The target was ribosomal protein S18 acetylase RimI from Streptomyces.

Target sequence: MVTYTVRETRAEDWRAYRDLRLDALRDPVAPIAFFEPLAEAMELPRADWENRSGSHGQKATFIGELPDGSWAGMVVVFTTEEGFAQIVGVYLAPGHRGTGLAEQLMRAAVEWAAGREVRLHVHENNKRAARFYERLGFRPTGASRPDPREPTLRAFELALRGPGPGPAQPGPGGSGRHRPAP

Starting minibinder: SISYAEAQRRIVSLLSRAMREARKDYEKELKRLGGSDPEAIEKAKKDYREIINPLYIAMIKWWGLQ

Structure prediction before any mutation:
Amino acid sequence: MVTYTVRETRAEDWRAYRDLRLDALRDPVAPIAFFEPLAEAMELPRADWENRSGSHGQKATFIGELPDGSWAGMVVVFTTEEGFAQIVGVYLAPGHRGTGLAEQLMRAAVEWAAGREVRLHVHENNKRAARFYERLGFRPTGASRPDPREPTLRAFELALRGPGPGPAQPGPGGSGRHRPAP
Amino acid sequence: SISYAEAQRRIVSLLSRAMREARKDYEKELKRLGGSDPEAIEKAKKDYREIINPLYIAMIKWWGLQ
């Protein structure tokens, strides 16, 4: 049984953060999981990796750490200007898929959202990730955006509606069965 | 008229350029400081992070796929 410590990253984690992110961008899944160009990420200086790995109130990164201190996976979550939480950068290293780590990371990100709606995008060709997100309760919003590298393909928006943003509970009464007319 | 995919590419390109320019200014400031004033170096890092953080967050929002 593999045991992970799920924790938020800090600026001093910058080297491990860089290494895991570059591994993600090299992974065969990258064309349907990530947009950031590997070549550009490789040129970023230490200060940029410190910025990405550091915390502030608008953004957090969670990682799964092994007992030997190595990193098995990551997720990034941030607050949008619209006030919901957005998940990006979901990555599991090879050998750490199907172990429950992705679920632990997603739960940490959802907890960080503190009851806010949580959104993410999933590429139409990434069926495994889509099934995983739906199993966690994410449902299509009906919105999508084109893949900028292959615009005939789309990335679909999924949302998890938490307990609600307070007094005006958006609630389980959501109309996921019907798409709103434009 | 510009497609969403083209608008996305242009916005990411503008954000990337802004981040590269901020990085050049930061690196120039560090060279000017020369390492002899730790308080000034920390201020330069803080100022850089305050520019870079919102640009990076905007860029990951517009990447769509991260």

Every structure and binding outcome here was predicted by computer rather than measured.

The first design, with glutamate 27 to tyrosine and tryptophan 63 to phenylalanine, was predicted to be a far weaker hit than the starting sequence. Binder Trp63 had rested against target Phe35 and Glu36, while Glu27 only grazed target Pro45. The variant could not be placed reliably, leaving the cause unclear, and the starting sequence remained the parent.

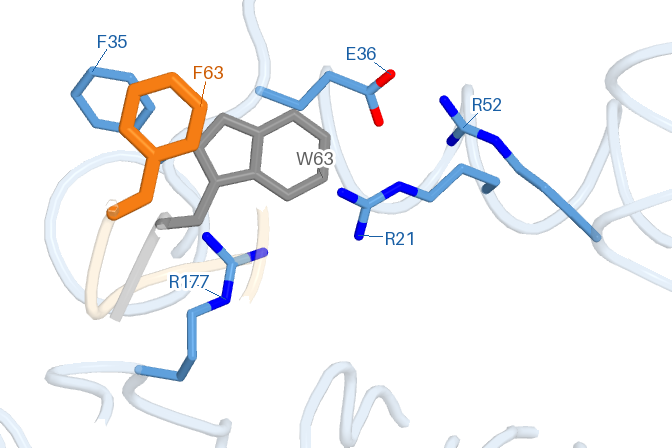
Tryptophan 63 to phenylalanine near target Phe35 and Glu36, with the old side chain gray, the new one orange and target residues blue. In every panel, a dashed line is a polar contact in that particular model; a bond that most other predictions lack is treated as absent in the text.

With tyrosine 26 to alanine and isoleucine 57 to valine, predicted affinity fell relative to the parent sequence. Ala26 lost the tyrosine's contact with target Ala47, and Val57 kept target Phe78 but no longer reached Gln58. Both substitutions trimmed away packing surface, which may explain the loss.

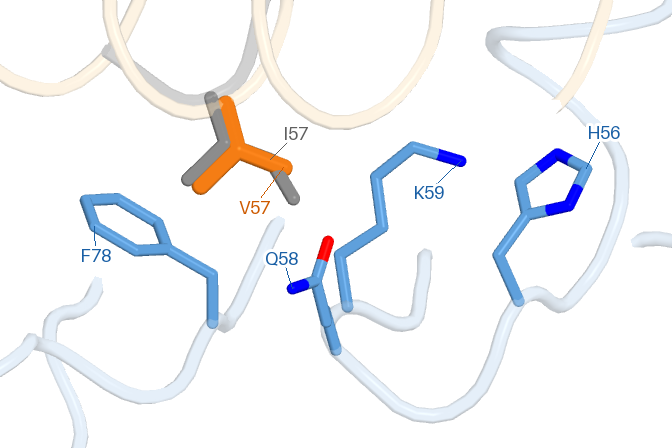
Isoleucine 57 to valine, with target Gln58 and Phe78.

Changing isoleucine 52 to methionine and isoleucine 57 to lysine produced much looser modelled binding, with no dependable pose. Ile52 had touched target Asn51, and Ile57 target Gln58 and Phe78. A charged lysine may be a poor replacement for a compact hydrophobic group beside that aromatic ring.

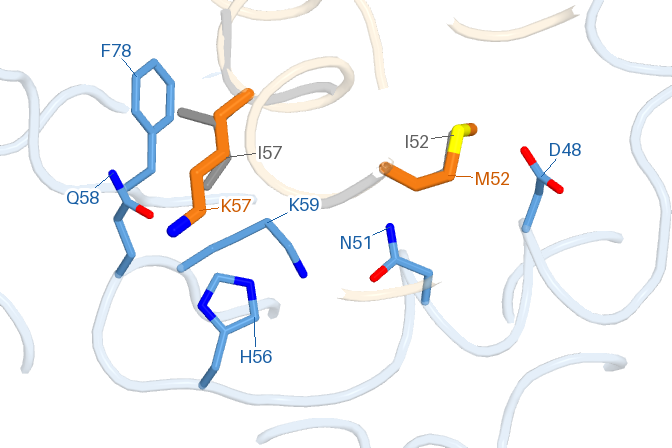
Isoleucine 52 to methionine and isoleucine 57 to lysine, laid onto the parent's pose near target Asn51, Gln58 and Phe78.

Asparagine 53 to glutamine and tyrosine 56 to glutamine undermined the predicted interaction. Gln53 preserved a hydrogen bond to target His56, but Gln56 traded the tyrosine's packing against target Arg52 and Lys59 for a hydrogen bond to Asn51. Binder Ile57 and Lys61 also left target Phe78, suggesting that the tyrosine had helped seat this stretch of the second helix.

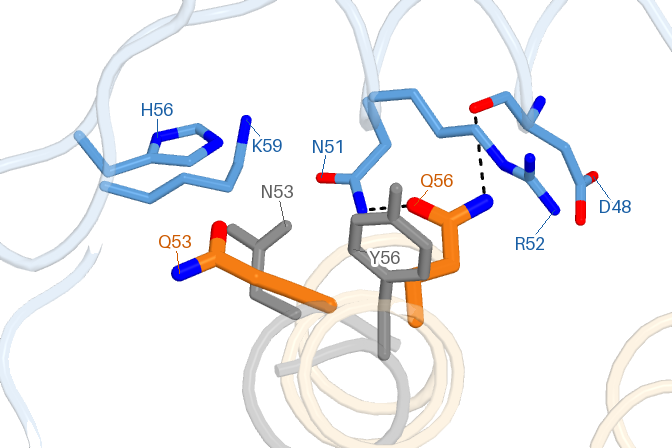
Asparagine 53 and tyrosine 56, each to glutamine, with target Asn51, Arg52, His56 and Lys59.

The outcome of lysine 61 to histidine and leucine 65 to histidine was a predicted gain in binding, and this design became the parent sequence. His61 lay against target Phe78 and Thr80, giving up a salt bridge to Glu82 and a backbone hydrogen bond to Arg145. In the binder's tail, Leu65 had touched target Ala33, Phe34, Phe35 and His123, whereas His65 kept only Phe35. These changes, mostly losses, do not explain the gain.

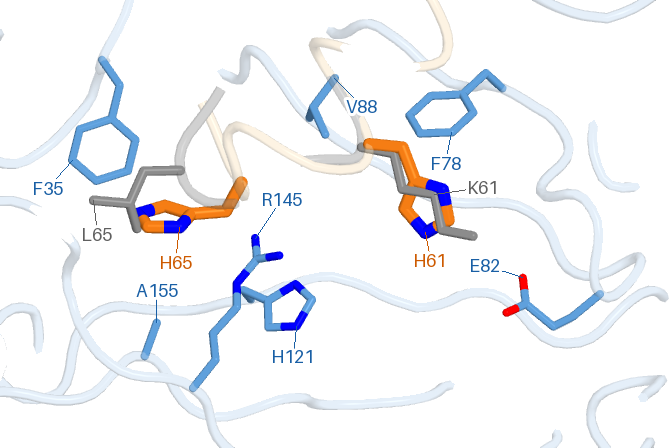
Lysine 61 and leucine 65, each to histidine, with target Phe35, Phe78 and Glu82.

The design with arginine 49 to tyrosine and isoleucine 57 to valine was a comparable hit in the predictions, so the parent stayed. Tyr49 retained contact with target Asn51 and added hydrogen bonds to Glu50 and the Ala47 backbone. Val57 held target Gln58 and Phe78 but lost Lys59. The substitutions may have been neutral or may have offset each other.

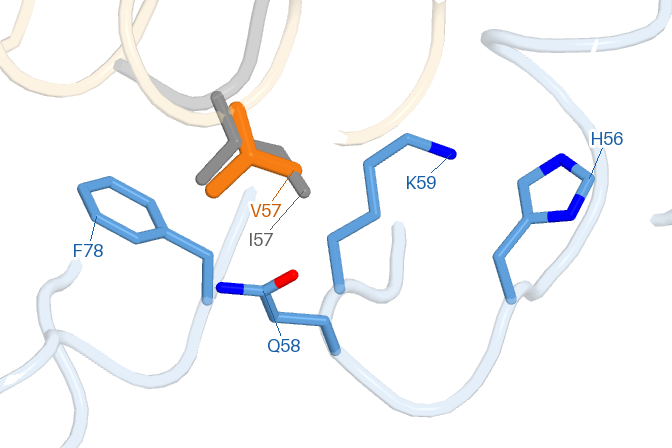
Isoleucine 57 to valine, with target Gln58, Lys59 and Phe78.

For glutamine 8 to glycine with isoleucine 57 to leucine, computed affinity dropped. Gln8 had only brushed target Arg145, Pro146 and Pro148, and glycine made no lasting contact. Leu57 kept target Lys59 and Phe78 but lost Gln58. Glycine's tendency to loosen helices or leucine's different branching could be responsible.

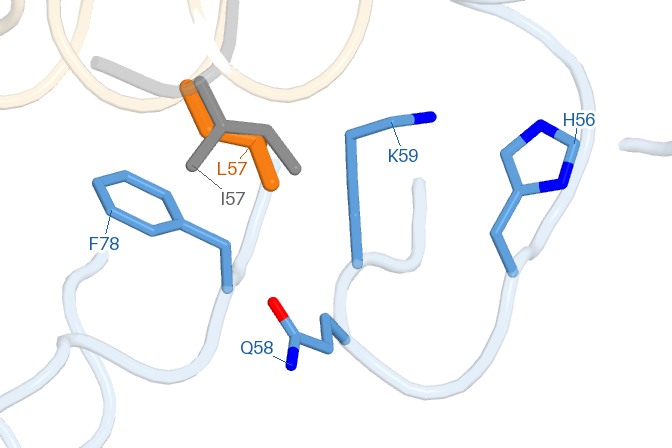
Isoleucine 57 to leucine, with target Gln58, Lys59 and Phe78.

Glutamate 27 to aspartate and tyrosine 56 to valine gave far looser predicted binding and no trustworthy placement. Glu27 had scarcely met target Pro45, while Tyr56 had leaned on target Arg52. Losing that ring seems the likelier cause, since valine is much shorter and less suited to a helix.

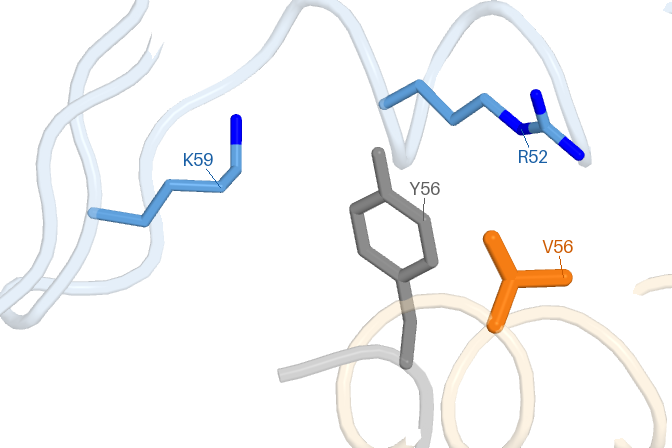
Tyrosine 56 to valine, with target Arg52 and Lys59.

Tyrosine 4 to glutamate and arginine 23 to serine weakened the modelled interaction. Glu4 abandoned the ring's packing against target Arg145 and Pro146, while Ser23 still met target Pro45 and added Asp48. The binder shifted, picking up contacts along its first helix but separating its Trp63 from target Phe35. The ring at position 4 may have anchored one end of that helix.

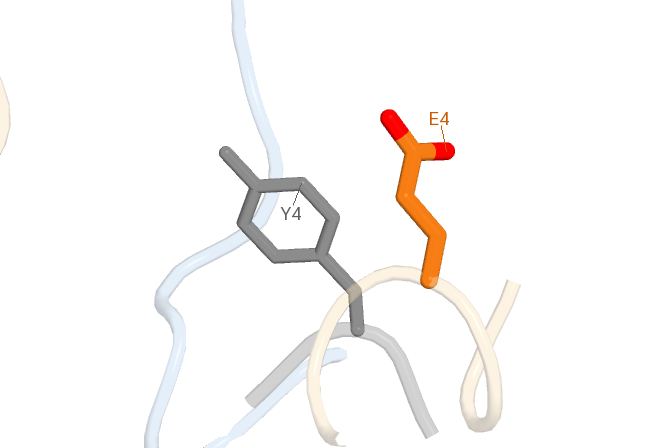
Tyrosine 4 to glutamate, with the old binder laid onto the new pose and no target residue close enough to draw.

With isoleucine 57 to lysine and glutamine 66 to phenylalanine, the predicted association deteriorated sharply. Ile57 had sat against target Gln58, Lys59 and Phe78, and Gln66 against target Phe34. No reliable pose emerged, as with the earlier Lys57 design, which casts suspicion on the lysine.

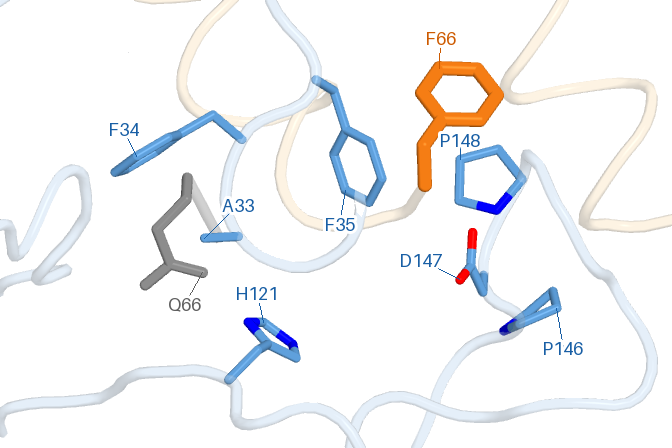
Glutamine 66 to phenylalanine, laid onto the parent's pose near target Ala33, Phe34 and Phe35.

Tyrosine 4 to phenylalanine, asparagine 53 to glutamine and histidine 65 to glutamate brought a large predicted gain in binding, and all three entered the parent sequence. Phe4 kept the packing against target Arg145 and Pro146, and Gln53 added a hydrogen bond to target His56. Where His65 had simply touched target Phe35, Glu65 formed a salt bridge with Arg21, lay against Phe34 and hydrogen-bonded to the backbone of Phe35 and Glu36. A carboxylate suits such a cluster of positive charge and backbone amides, making it a plausible contributor, though it was not tested alone.

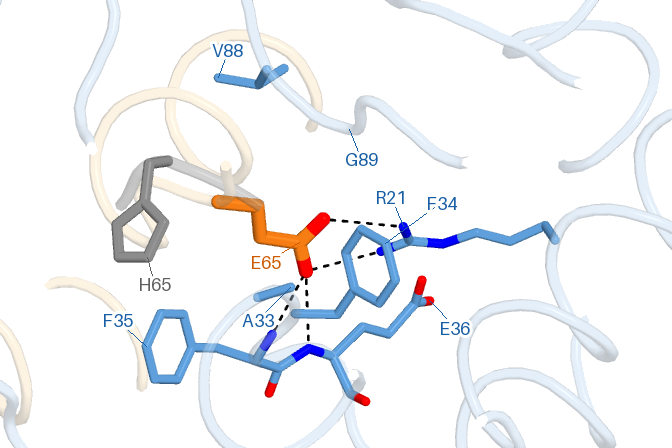
Histidine 65 to glutamate, with target Arg21, Phe34, Phe35 and Glu36.

The design carrying tyrosine 56 to glutamine and histidine 61 to arginine was computed to be a much weaker hit. Gln56 again exchanged target Arg52 and Lys59 for Asn51. Arg61 kept target Phe78 and added Thr80 and a salt bridge to Glu82. That apparently could not compensate, especially as binder Tyr48 and Ile52 stopped packing against target Asp48, and binder Glu65 came near the like charge of target Glu36.

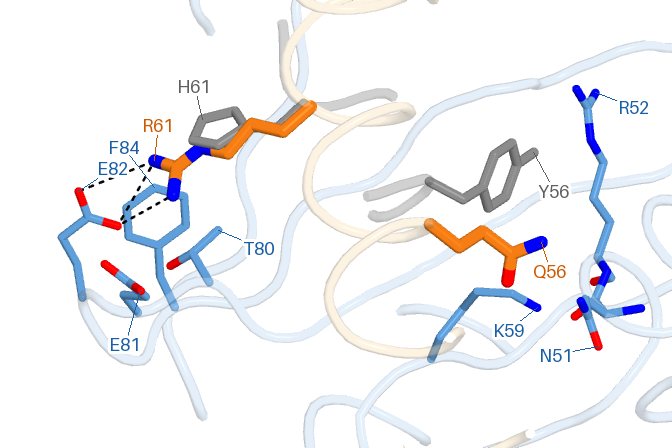
Tyrosine 56 to glutamine and histidine 61 to arginine, with target Asn51, Arg52, Lys59 and Glu82.

With phenylalanine 4 to glutamate and arginine 23 to leucine, expected affinity fell steeply, and the binder's placement became uncertain. Phe4 had covered target Arg145 and Pro146, and Arg23 had rested on target Pro45. These positions had also changed together earlier, so their effects could not be separated.

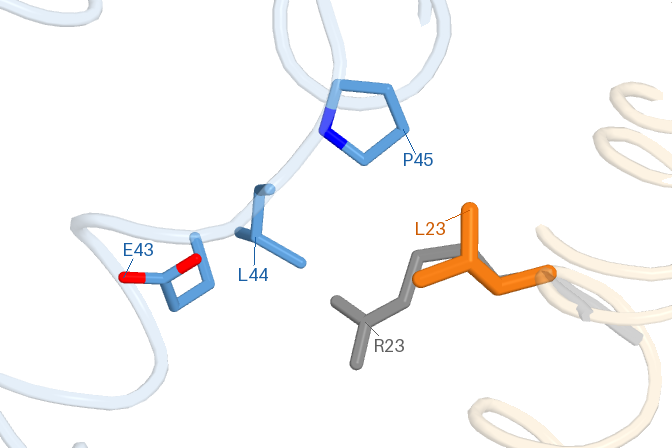
Arginine 23 to leucine, laid onto the parent's pose near target Glu43, Leu44 and Pro45.

Isoleucine 60 to tryptophan and glycine 64 to proline produced looser predicted binding. Trp60 reached beyond target Phe78 to Phe35, Val76 and Val88, while Pro64 replaced a backbone hydrogen bond to target Arg145 with packing against it and His121. However, binder Tyr56, His61 and Trp63 lost target Lys59, Phe78 and Glu36, respectively. The added bulk or the stiffer loop may have displaced these neighbours.

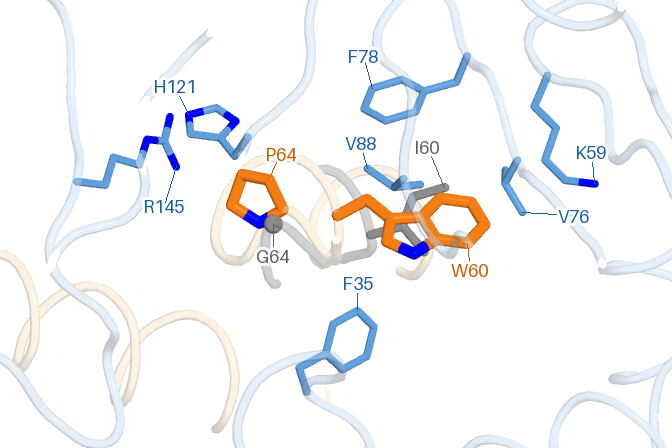
Isoleucine 60 to tryptophan and glycine 64 to proline, with target Phe35, Phe78, Val88 and Arg145.

Isoleucine 57 to leucine and histidine 61 to arginine badly undermined the computed interaction. Both positions stayed on target Phe78, with Leu57 swapping target Gln58 for Lys59 and Arg61 again pairing with target Glu82. Meanwhile, the binder's tail lost hydrogen bonds to target Arg145 and the backbone of Phe35 and Ile32, which may have outweighed the new salt bridge.

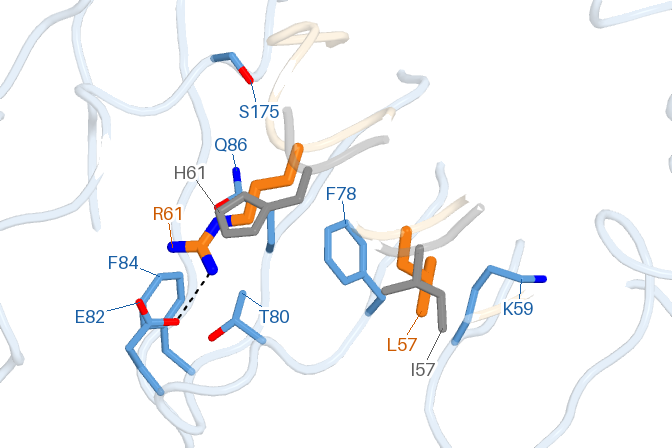
Isoleucine 57 to leucine and histidine 61 to arginine, with target Lys59, Phe78 and Glu82.

With arginine 49 to glutamine and tryptophan 63 to arginine, the modelled association improved, and both were carried forward. Arg49 had hardly reached target Asn51, whereas Gln49 hydrogen-bonded to Glu50 and the Ala47 backbone. Binder Lys45 also settled against target Ala47. Arg63 preserved the tryptophan's contacts with target Phe35 and Glu36, perhaps because a long, positively charged side chain suits a ring beside an acid.

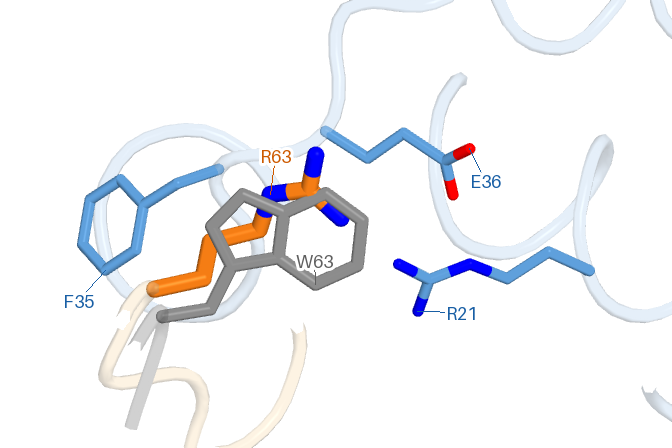
Tryptophan 63 to arginine, with target Arg21, Phe35 and Glu36.

The result of glutamine 8 to glutamate and tyrosine 26 to isoleucine was a large predicted loss of binding. Gln8 had skimmed target Pro148, while Glu8 formed a salt bridge with target Arg145, which lost its packing with binder Phe4. Ile26 lacked the tyrosine's contact with target Ala47, and binder Lys45 left that residue too. The new charge pairing apparently did not repay the lost packing.

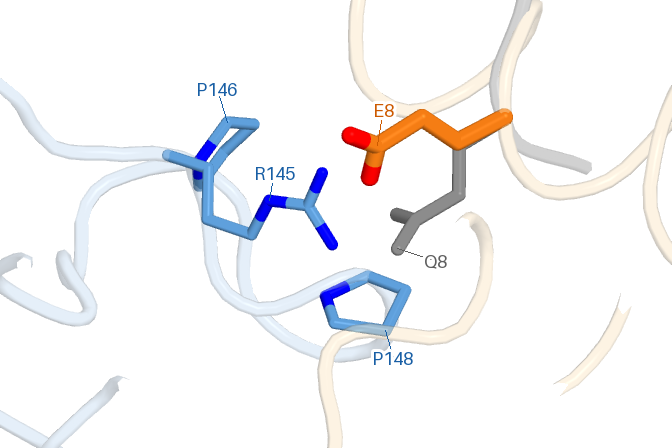
Glutamine 8 to glutamate, with target Arg145, Pro146 and Pro148.

The best design overall therefore carried Phe4, Gln49, Gln53, His61, Arg63 and Glu65. It was predicted to bind far better than the starting sequence, through a confidently modelled interface.

Final sequence: SISFAEAQRRIVSLLSRAMREARKDYEKELKRLGGSDPEAIEKAKKDYQEIIQPLYIAMIHWRGEQ

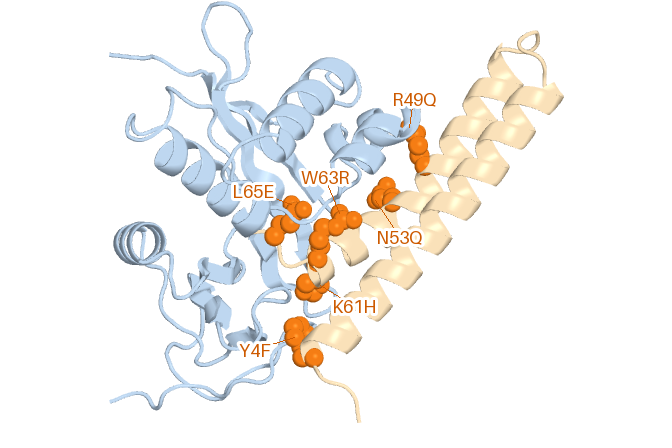
The final complex, with the target pale blue, the binder pale orange and the side chains that differ from the start as orange spheres.

Because substitutions always came in groups, the lessons for individual positions are inferences. The predictions favor a second helix that sets Ile57, Ile60 and His61 around target Phe78, with Tyr56 against target Arg52 and Lys59. Glutamines at binder positions 49 and 53 supply hydrogen bonds to target Ala47, Glu50 and His56. On the first helix, the favored residues are an aromatic at position 4 for target Arg145 and Pro146, Arg23 for target Pro45, and Tyr26 for target Ala47. Near the tail, arginine is accepted at position 63, and Glu65 suits target Arg21 and the backbone of Phe35 and Glu36.

The predictions disfavor designs that remove the rings at binder positions 4, 26 or 56, put lysine or leucine at 57, put arginine at 61, or combine a bulky residue at 60 with proline at 64. They also argue against adding a salt bridge at the expense of existing packing or the tail's hydrogen bonds.